Sequence changes in a minibinder against a DinB superfamily protein

The starting design was a 94-residue minibinder with three helices, modelled against a DinB superfamily protein from Sphingobacteriaceae. All structures and outcomes here came from computational prediction, and none was measured.

Target sequence: MNKIIEVIKACRSKWLSMLDQLTVDQLNAIPPGFNNNLAWQLGHVIVSQQILCYRLAGQKFVINEDLIDRYKNGSRPESYINKEEISLLKDSMLSTIDQLEMDLKNGLFVNYTPYTISTYAGFTLSNLNDALVFIVSHDALHYGCSISLKKLV

Starting design: HLSDEELRELYLRQAEYYARRILREFKRASNPNISPEDREKAYRRIVSNDLEFIIFMDDFADFFDLEDFDFGSDFGFDFGEFFDEFFDDFFFDQ

Computed backbone of the complex, before any changes:
């Protein structure tokens, strides 16, 4: 469990470093062949972690719920994401994982609503550990997408 | 020397290769008859492949730090759709 959380933090730290020199305009750009942008990628992995770890455990999100609809699966950028929200997304990449680690140590995650992910060969999340394994893969794949997006902005 | 187009295709194929390996391990872990030990082994292979993929994509980014590289348009590429396919149906049919 702690090793998986360390991997998530390492990936997200590397991801933030990759974006460090980009402008707000670059983070909002949607290059040809893409349906979203670098800012959306950040929001998406943040929101996905919240749904998979908190909603499915019957717990309140630790982020503003307005972010859920903007960045959930199937969404795409509908308006310019301003500097203030960009800063919030960047901070949230690690702060949500730090909070997850604290909440895990404090025993917050007792129950879990099983959920089957059809796009992952019908993999069923039955507990928080299953969710964390999925989150590592989800973060890694979106990090790869973000590397490609970065080359085009 | 490979052309820029050939290099892009190579890296896209390698990204797909890692994604498919990861999906294969999720499929193995989803088998209702899998032993707890074998499920843990599948989870460890998933994390290992995720780390290899991250390292590969970092090397890809360093290699393609060329000014004229246009990764998305040259392949009719929707890289976001490729990755969203692994996750797409989970959150939006609710």
């Amino acid at each position: 469990m702690n090793k998986i959380i360390e991997v998530i933090k390492a990936c997200r730290s590397k991801w933030l470093s990759m974006l460090d020199q980009l402008t707000v305009d670059q983070l909002n750009a949607i290059p040809p062949g893409f349906n979203n942008n670098l800012a959306w990628q950040l929001g998406h992995v943040i929101v996905s972690q919240q749904i998979l770890c908190y909603r499915l455990a019957g717990q309140k999100f630790v982020i503003n719920e307005d972010l859920i609809d903007r960045y959930k699966n199937g969404s795409r950028p509908e308006s310019y994401i301003n500097k203030e929200e960009i800063s919030l997304l960047k901070d949230s990449m690690l702060s949500t994982i730090d909070q997850l680690e604290m909440d895990l140590k404090n025993g917050l995650f007792v129950n879990y609503t099983p959920y089957t992910i059809s796009t992952y060969a019908g993999f069923t999340l039955s507990n928080l550990n299953d969710a964390l394994v999925f989150i590592v893969s989800h973060d890694a794949l979106h990090y790869g997408c973000s590397i490609s997006l970065k080359k085009l902005v | 020397h490979l052309s820029d187009e050939e290099l892009r295709e190579l890296y896209l194929r390698q990204a797909e290769y890692y994604a498919r390996r990861i999906l294969r391990e999720f499929k193995r872990a989803s088998n209702p008859n899998i032993s707890p030990e074998d499920r843990e082994k599948a989870y460890r292979r998933i994390v290992s492949n995720d780390l290899e993929f991250i390292i590969f994509m970092d090397d890809f980014a360093d290699f393609f730090d060329l000014e004229d590289f246009d990764f998305g348009s040259d392949f009719g590429f929707d890289f976001g759709e490729f990755f969203d396919e692994f996750f797409d149906d989970f959150f939006f049919d609710q």

The binder's second helix lay along the target helix running from Asn129 to Leu152. Binder Arg39 and Tyr43 met target Asp130 at one end, binder Asp50, Phe53, Ile54 and Met57 covered the middle, and binder Asp58 and Asp65 formed salt bridges with target Lys14 and Lys151, respectively. The first helix rested against target Tyr120, Ala121 and Phe123, while a loop and the third helix added contacts, mostly through phenylalanines.

1. Changing binder tyrosine 43 to leucine was predicted to put the variant behind the running best, then the starting design. The tyrosine had lain against target Phe123 and Val133 and hydrogen-bonded to Asp130. Leucine lacks both ring and hydroxyl, which may explain the loss, although the variant could not be placed reliably on the target.

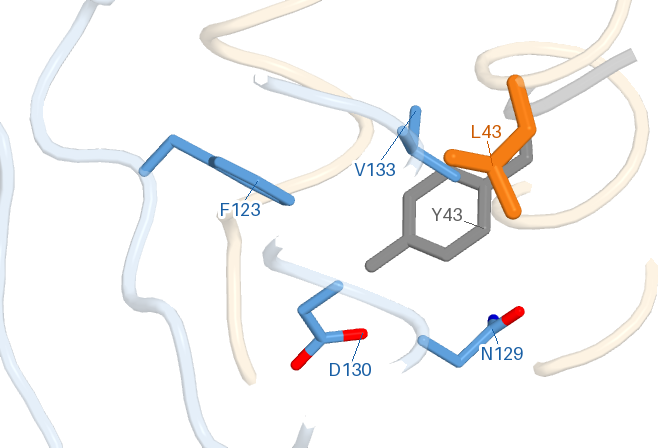
Tyrosine 43 to leucine, overlaid on the earlier pose, with the old side chain gray, the new one orange, and target Phe123, Asn129, Asp130 and Val133 blue. Here and below, any dashes link polar atoms that lie close in one sampled model; the text goes by what most predictions agree on, which may be fewer bonds.

2. With phenylalanine 92 changed to leucine, the binder was expected to grip about as tightly as the running best. This third-helix position went from grazing target Asn73 and Gly74 to contacting Arg55, Leu56 and Tyr115. The binder also moved and lost its salt bridge to target Lys151, perhaps cancelling any gain.

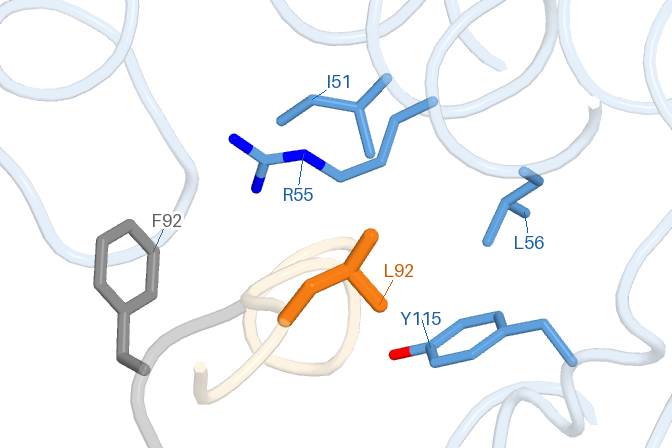
Phenylalanine 92 to leucine, with target Ile51, Arg55, Leu56 and Tyr115.

3. For alanine 29 to asparagine, phenylalanine 79 to leucine and phenylalanine 87 to asparagine, the prediction was greatly impaired binding. Binder Ala29 had only brushed target Phe123, but binder Phe79 had contacted target Phe34 and Ser148, and binder Phe87 target Phe134 and His138. Lost aromatic packing was a plausible cause, but no reliable pose emerged and no change was isolated.

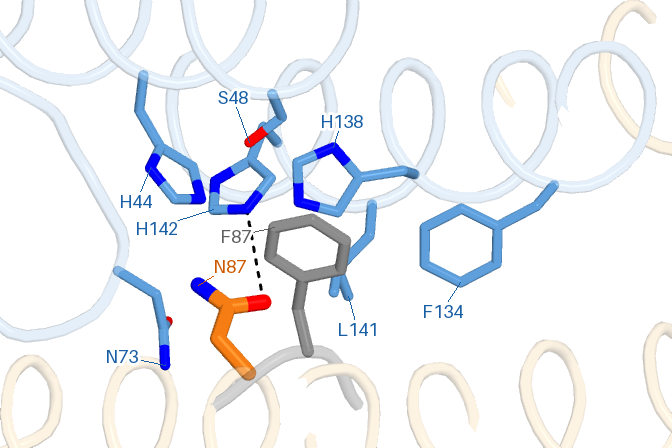
Phenylalanine 87 to asparagine, with target residues including Phe134, His138 and Leu141.

4. Glycine 72 to alanine was computed to be neutral for binding. This binder loop position skimmed target Pro32 and Leu152 before, and Pro32 and Gly33 afterward, so the added methyl group apparently found little to bury against.

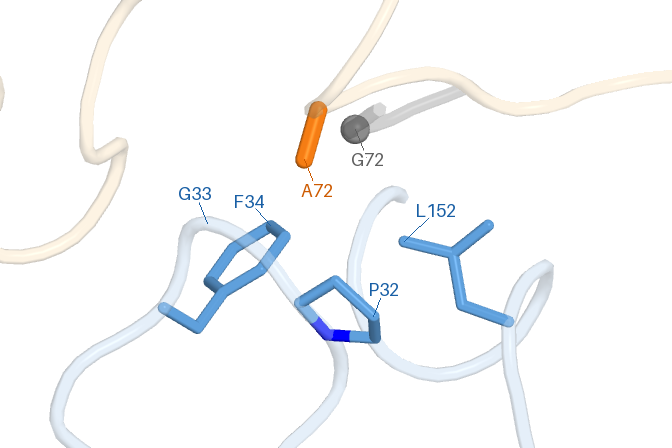
Glycine 72 to alanine, with target Pro32, Gly33, Phe34 and Leu152.

5. Phenylalanine 53 to tryptophan yielded a binder predicted to grip far more firmly, and it became the running best. In the second helix, the phenylalanine had covered target Ala140, Leu141 and Gly144. Tryptophan stayed on Ala140 and Gly144 and added a hydrogen bond to the Ala140 backbone. Such small target residues leave the backbone accessible, which probably suited a broad ring carrying an NH donor.

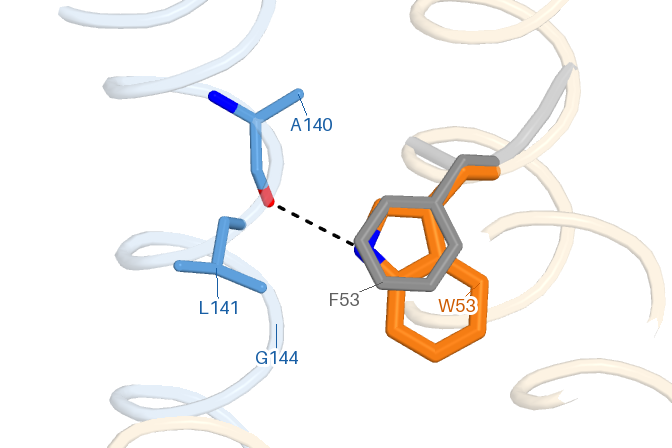
Phenylalanine 53 to tryptophan, with target Ala140, Leu141 and Gly144.

6. A variant combining tryptophan 53 to phenylalanine, phenylalanine 87 to glutamine and phenylalanine 92 to glycine was expected to fall far behind the running best. Binder Gln87 reached target His142 and binder Gly92 made little contact, while position 53 lost its hydrogen bond to target Ala140. Undoing the tryptophan probably accounted for much of the drop, though the other changes could have contributed.

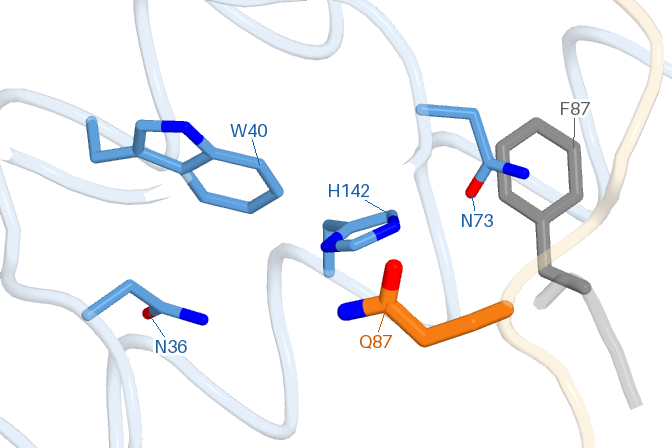
Phenylalanine 87 to glutamine, with target Asn36, Trp40, Asn73 and His142.

7. The tyrosine 11 to aspartate form of the binder was predicted to hold less tightly. This first-helix position traded a glancing contact with target Ser148 for a salt bridge to Lys151, and the binder shifted. The contacts alone did not explain the loss.

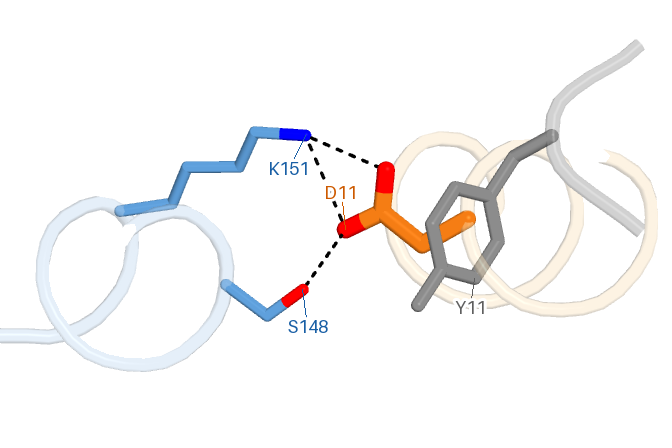
Tyrosine 11 to aspartate, with target Ser148 and Lys151.

8. Modelling serine 30 to aspartate, leucine 66 to tyrosine and phenylalanine 90 to tryptophan indicated severely impaired binding. Binder Ser30 had hydrogen-bonded to the backbone of target Ala121 and Phe123, whereas aspartate merely rested against Phe123. Binder position 66 lost its contact with target Lys151, and binder Trp90 found no lasting partner. The missing hydrogen bonds may have mattered, but the changes were not separated.

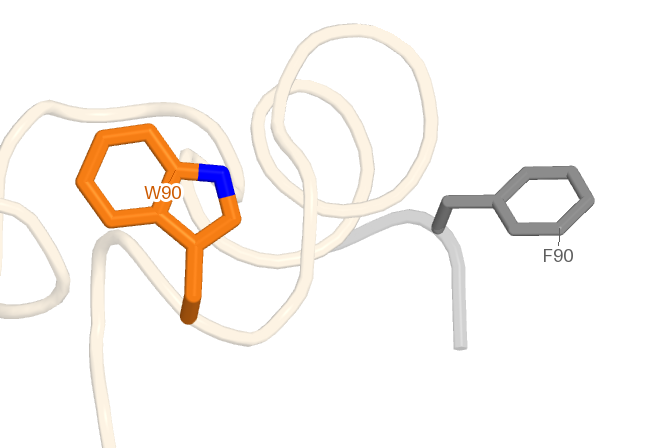
Phenylalanine 90 to tryptophan, with no target residue near enough to draw.

9. Phenylalanine 90 to glutamate, phenylalanine 92 to histidine and glutamine 94 to tyrosine were together predicted to be neutral. Binder Glu90 gained hydrogen bonds with target Tyr115 and His138, binder His92 stayed peripheral, and binder Tyr94 settled against target Ile51, Arg55 and Leu56. These extra contacts near the chain's end brought no evident benefit.

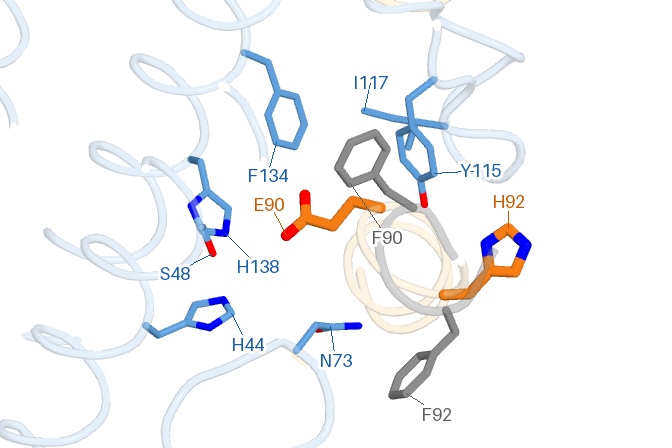
Phenylalanine 90 to glutamate and phenylalanine 92 to histidine, with target residues including Tyr115, Phe134 and His138.

10. Tyrosine 43 to phenylalanine, aspartate 78 to glutamate and aspartate 88 to tyrosine gave a binder expected to grip far less firmly. Without its hydroxyl, binder residue 43 lost the hydrogen bond to target Asp130 and, in an altered pose, lay against target Lys3, Ile4, Val7 and Val136. Binder position 78 lost target Phe34, and position 88 remained unengaged. Alongside the leucine variant, this suggested that the hydroxyl helped position the binder, without isolating its effect.

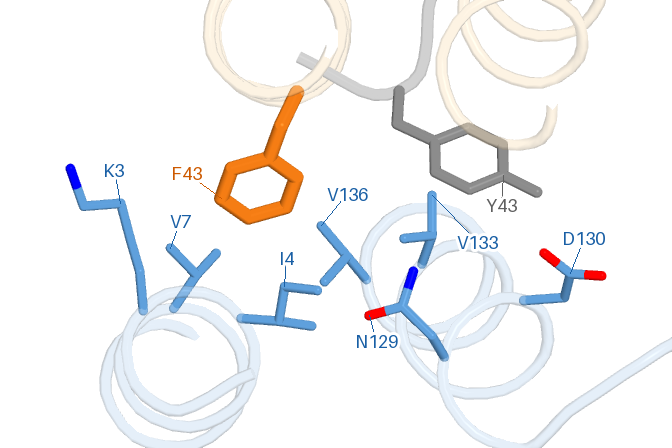
Tyrosine 43 to phenylalanine, with target residues including Lys3, Ile4, Val7 and Asp130.

11. Changing glutamate 81 to aspartate, phenylalanine 83 to leucine and phenylalanine 92 to aspartate was predicted to leave the variant about level with the running best. In the binder's third helix, Asp81 kept the hydrogen bond to target Asn35, Leu83 picked up target Leu141 and Cys145, and position 92 still only grazed target Asn73. This helix again appeared tolerant.

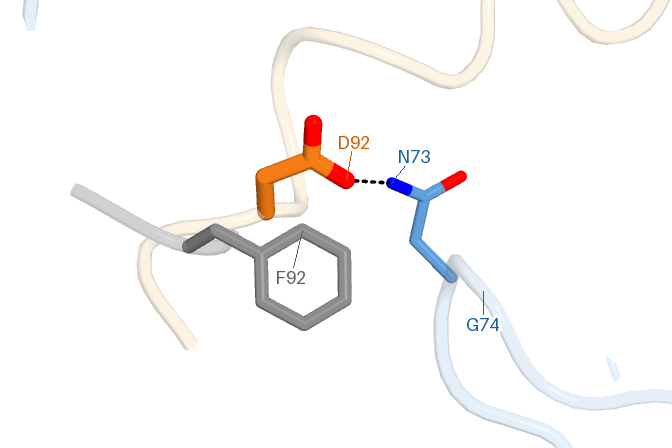
Phenylalanine 92 to aspartate, with target Asn73 and Gly74.

12. The aspartate 84 to lysine form was modelled as gripping about as tightly. The binder's aspartate had no consistent partner and the lysine scarcely reached target Asn35, which probably explained why reversing the charge mattered so little.

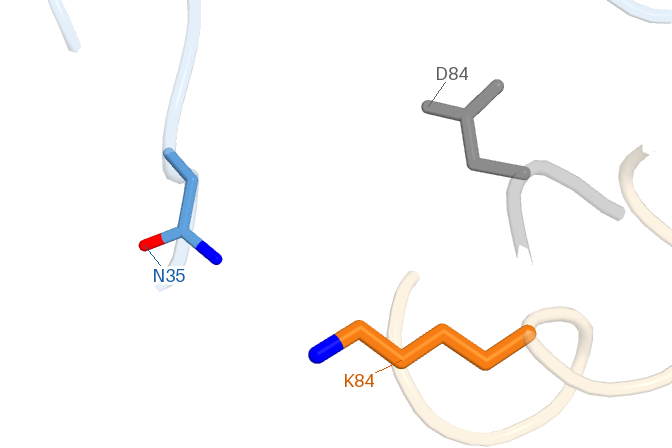
Aspartate 84 to lysine, with target Asn35.

13. For phenylalanine 64 to leucine, glycine 76 to arginine and phenylalanine 79 to asparagine, the prediction was improved binding, and all three joined Trp53 in the running best. Binder Phe64 had hardly met target Lys151, whereas Leu64 packed against it and hydrogen-bonded to it through the binder backbone. In the binder's loop, Arg76 brushed target Gly33, and Asn79 gave up target Leu141 for light contact with target Asn36 and Trp40. The binder also resettled, bringing its Leu51 onto target Val7. No single change could be credited.

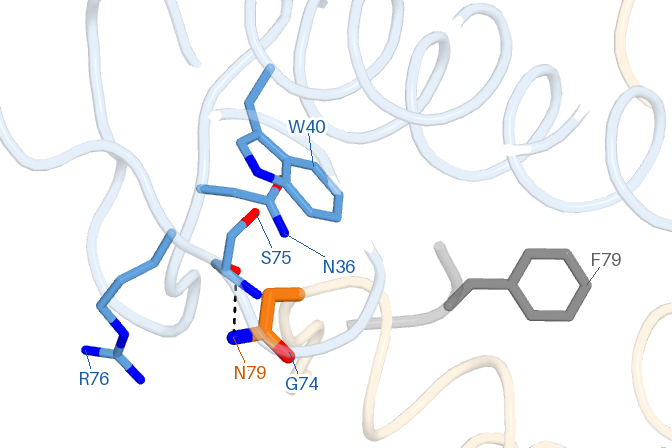
Phenylalanine 79 to asparagine, with target residues including Asn36 and Trp40.

14. Tryptophan 53 to phenylalanine, on its own, was computed to be strongly destabilizing for binding. The smaller ring still touched target Ala140 but lost the backbone hydrogen bond and the packing against target Gly144, and the binder moved. This reversal supported the tryptophan's importance in a second sequence background.

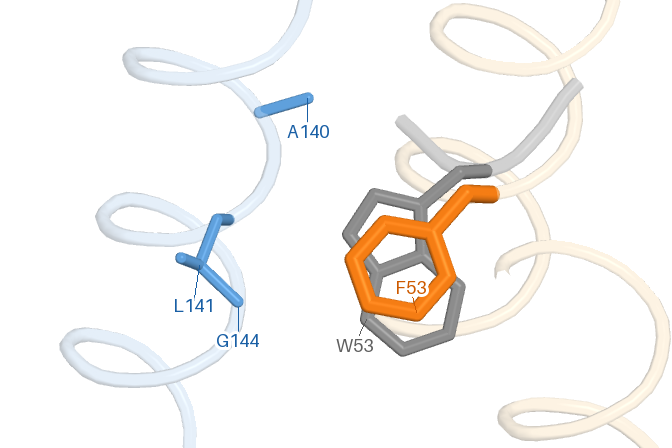
Tryptophan 53 to phenylalanine, with target Ala140, Leu141 and Gly144.

15. Isoleucine 54 to valine produced a binder predicted to grip less firmly than the running best. The isoleucine had spanned two target helices, touching Cys11 and Lys14 on one and Ala140 and Tyr143 on the other. Valine, a carbon smaller, kept only the latter pair, suggesting that the extra reach mattered.

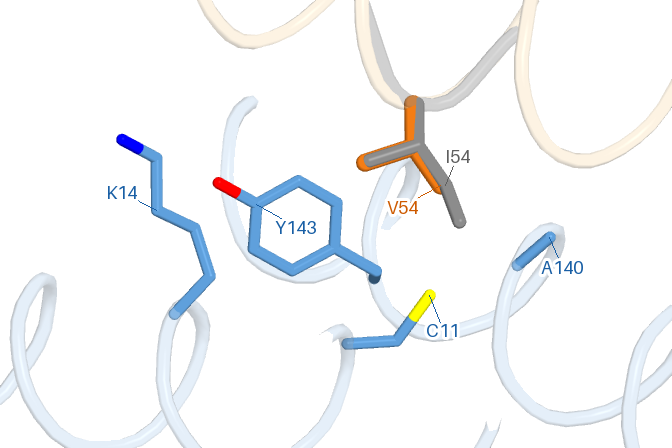
Isoleucine 54 to valine, with target Cys11, Lys14, Ala140 and Tyr143.

16. Phenylalanine 71 to tyrosine was expected to come out roughly level with the running best. This binder loop residue went from skimming target Ser148 and Leu152 to resting against Lys151 and Leu152. The added hydroxyl formed no hydrogen bond with the target, consistent with the lack of gain.

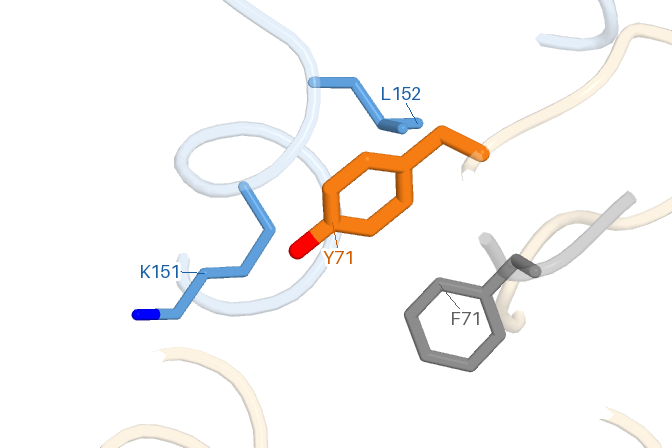
Phenylalanine 71 to tyrosine, with target Lys151 and Leu152.

17. With aspartate 50 changed to serine, the binder was predicted to grip less tightly. The aspartate had contacted target Val136, Ser137 and Ala140, hydrogen-bonding to both the backbone and side chain of Ser137. Serine retained only the Val136 contact and was probably too short to make those bonds.

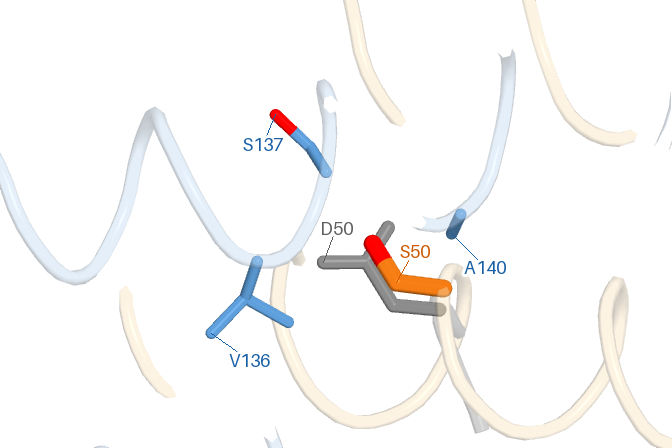
Aspartate 50 to serine, with target Val136, Ser137 and Ala140.

The best design overall was variant 13, carrying phenylalanine 53 to tryptophan, phenylalanine 64 to leucine, glycine 76 to arginine and phenylalanine 79 to asparagine. It was predicted to bind far better than the starting design, and its interface was modelled with confidence.

Final design: HLSDEELRELYLRQAEYYARRILREFKRASNPNISPEDREKAYRRIVSNDLEWIIFMDDFADFLDLEDFDFGSDFRFDNGEFFDEFFDDFFFDQ

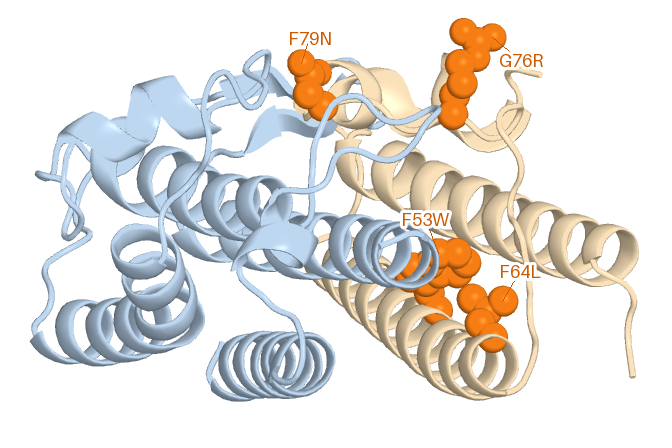
The whole final complex, with the target pale blue, the binder pale orange and the side chains that differ from the start as orange spheres.

Against this target, the predictions favored an interface carried by the binder's second helix. The clearest preference was for tryptophan at 53, covering target Ala140 and Gly144 and bonding to the backbone. They also favored tyrosine at 43 for target Asp130, aspartate at 50 for target Ser137, and isoleucine at 54 to span two target helices. Support for binder Ser30, and for Leu64, Arg76 and Asn79, came only from combined changes, while the salt bridges from binder Arg39 and Asp58 were present in the final design but never tested.

The predictions argued against shrinking the side chains at binder positions 43, 50, 53 and 54, removing their hydrogen-bonding groups, or placing aspartate at 11. Binder positions 71, 72, 84 and 92 tolerated the single changes tried, but added contacts at these edges did not by themselves improve predicted binding.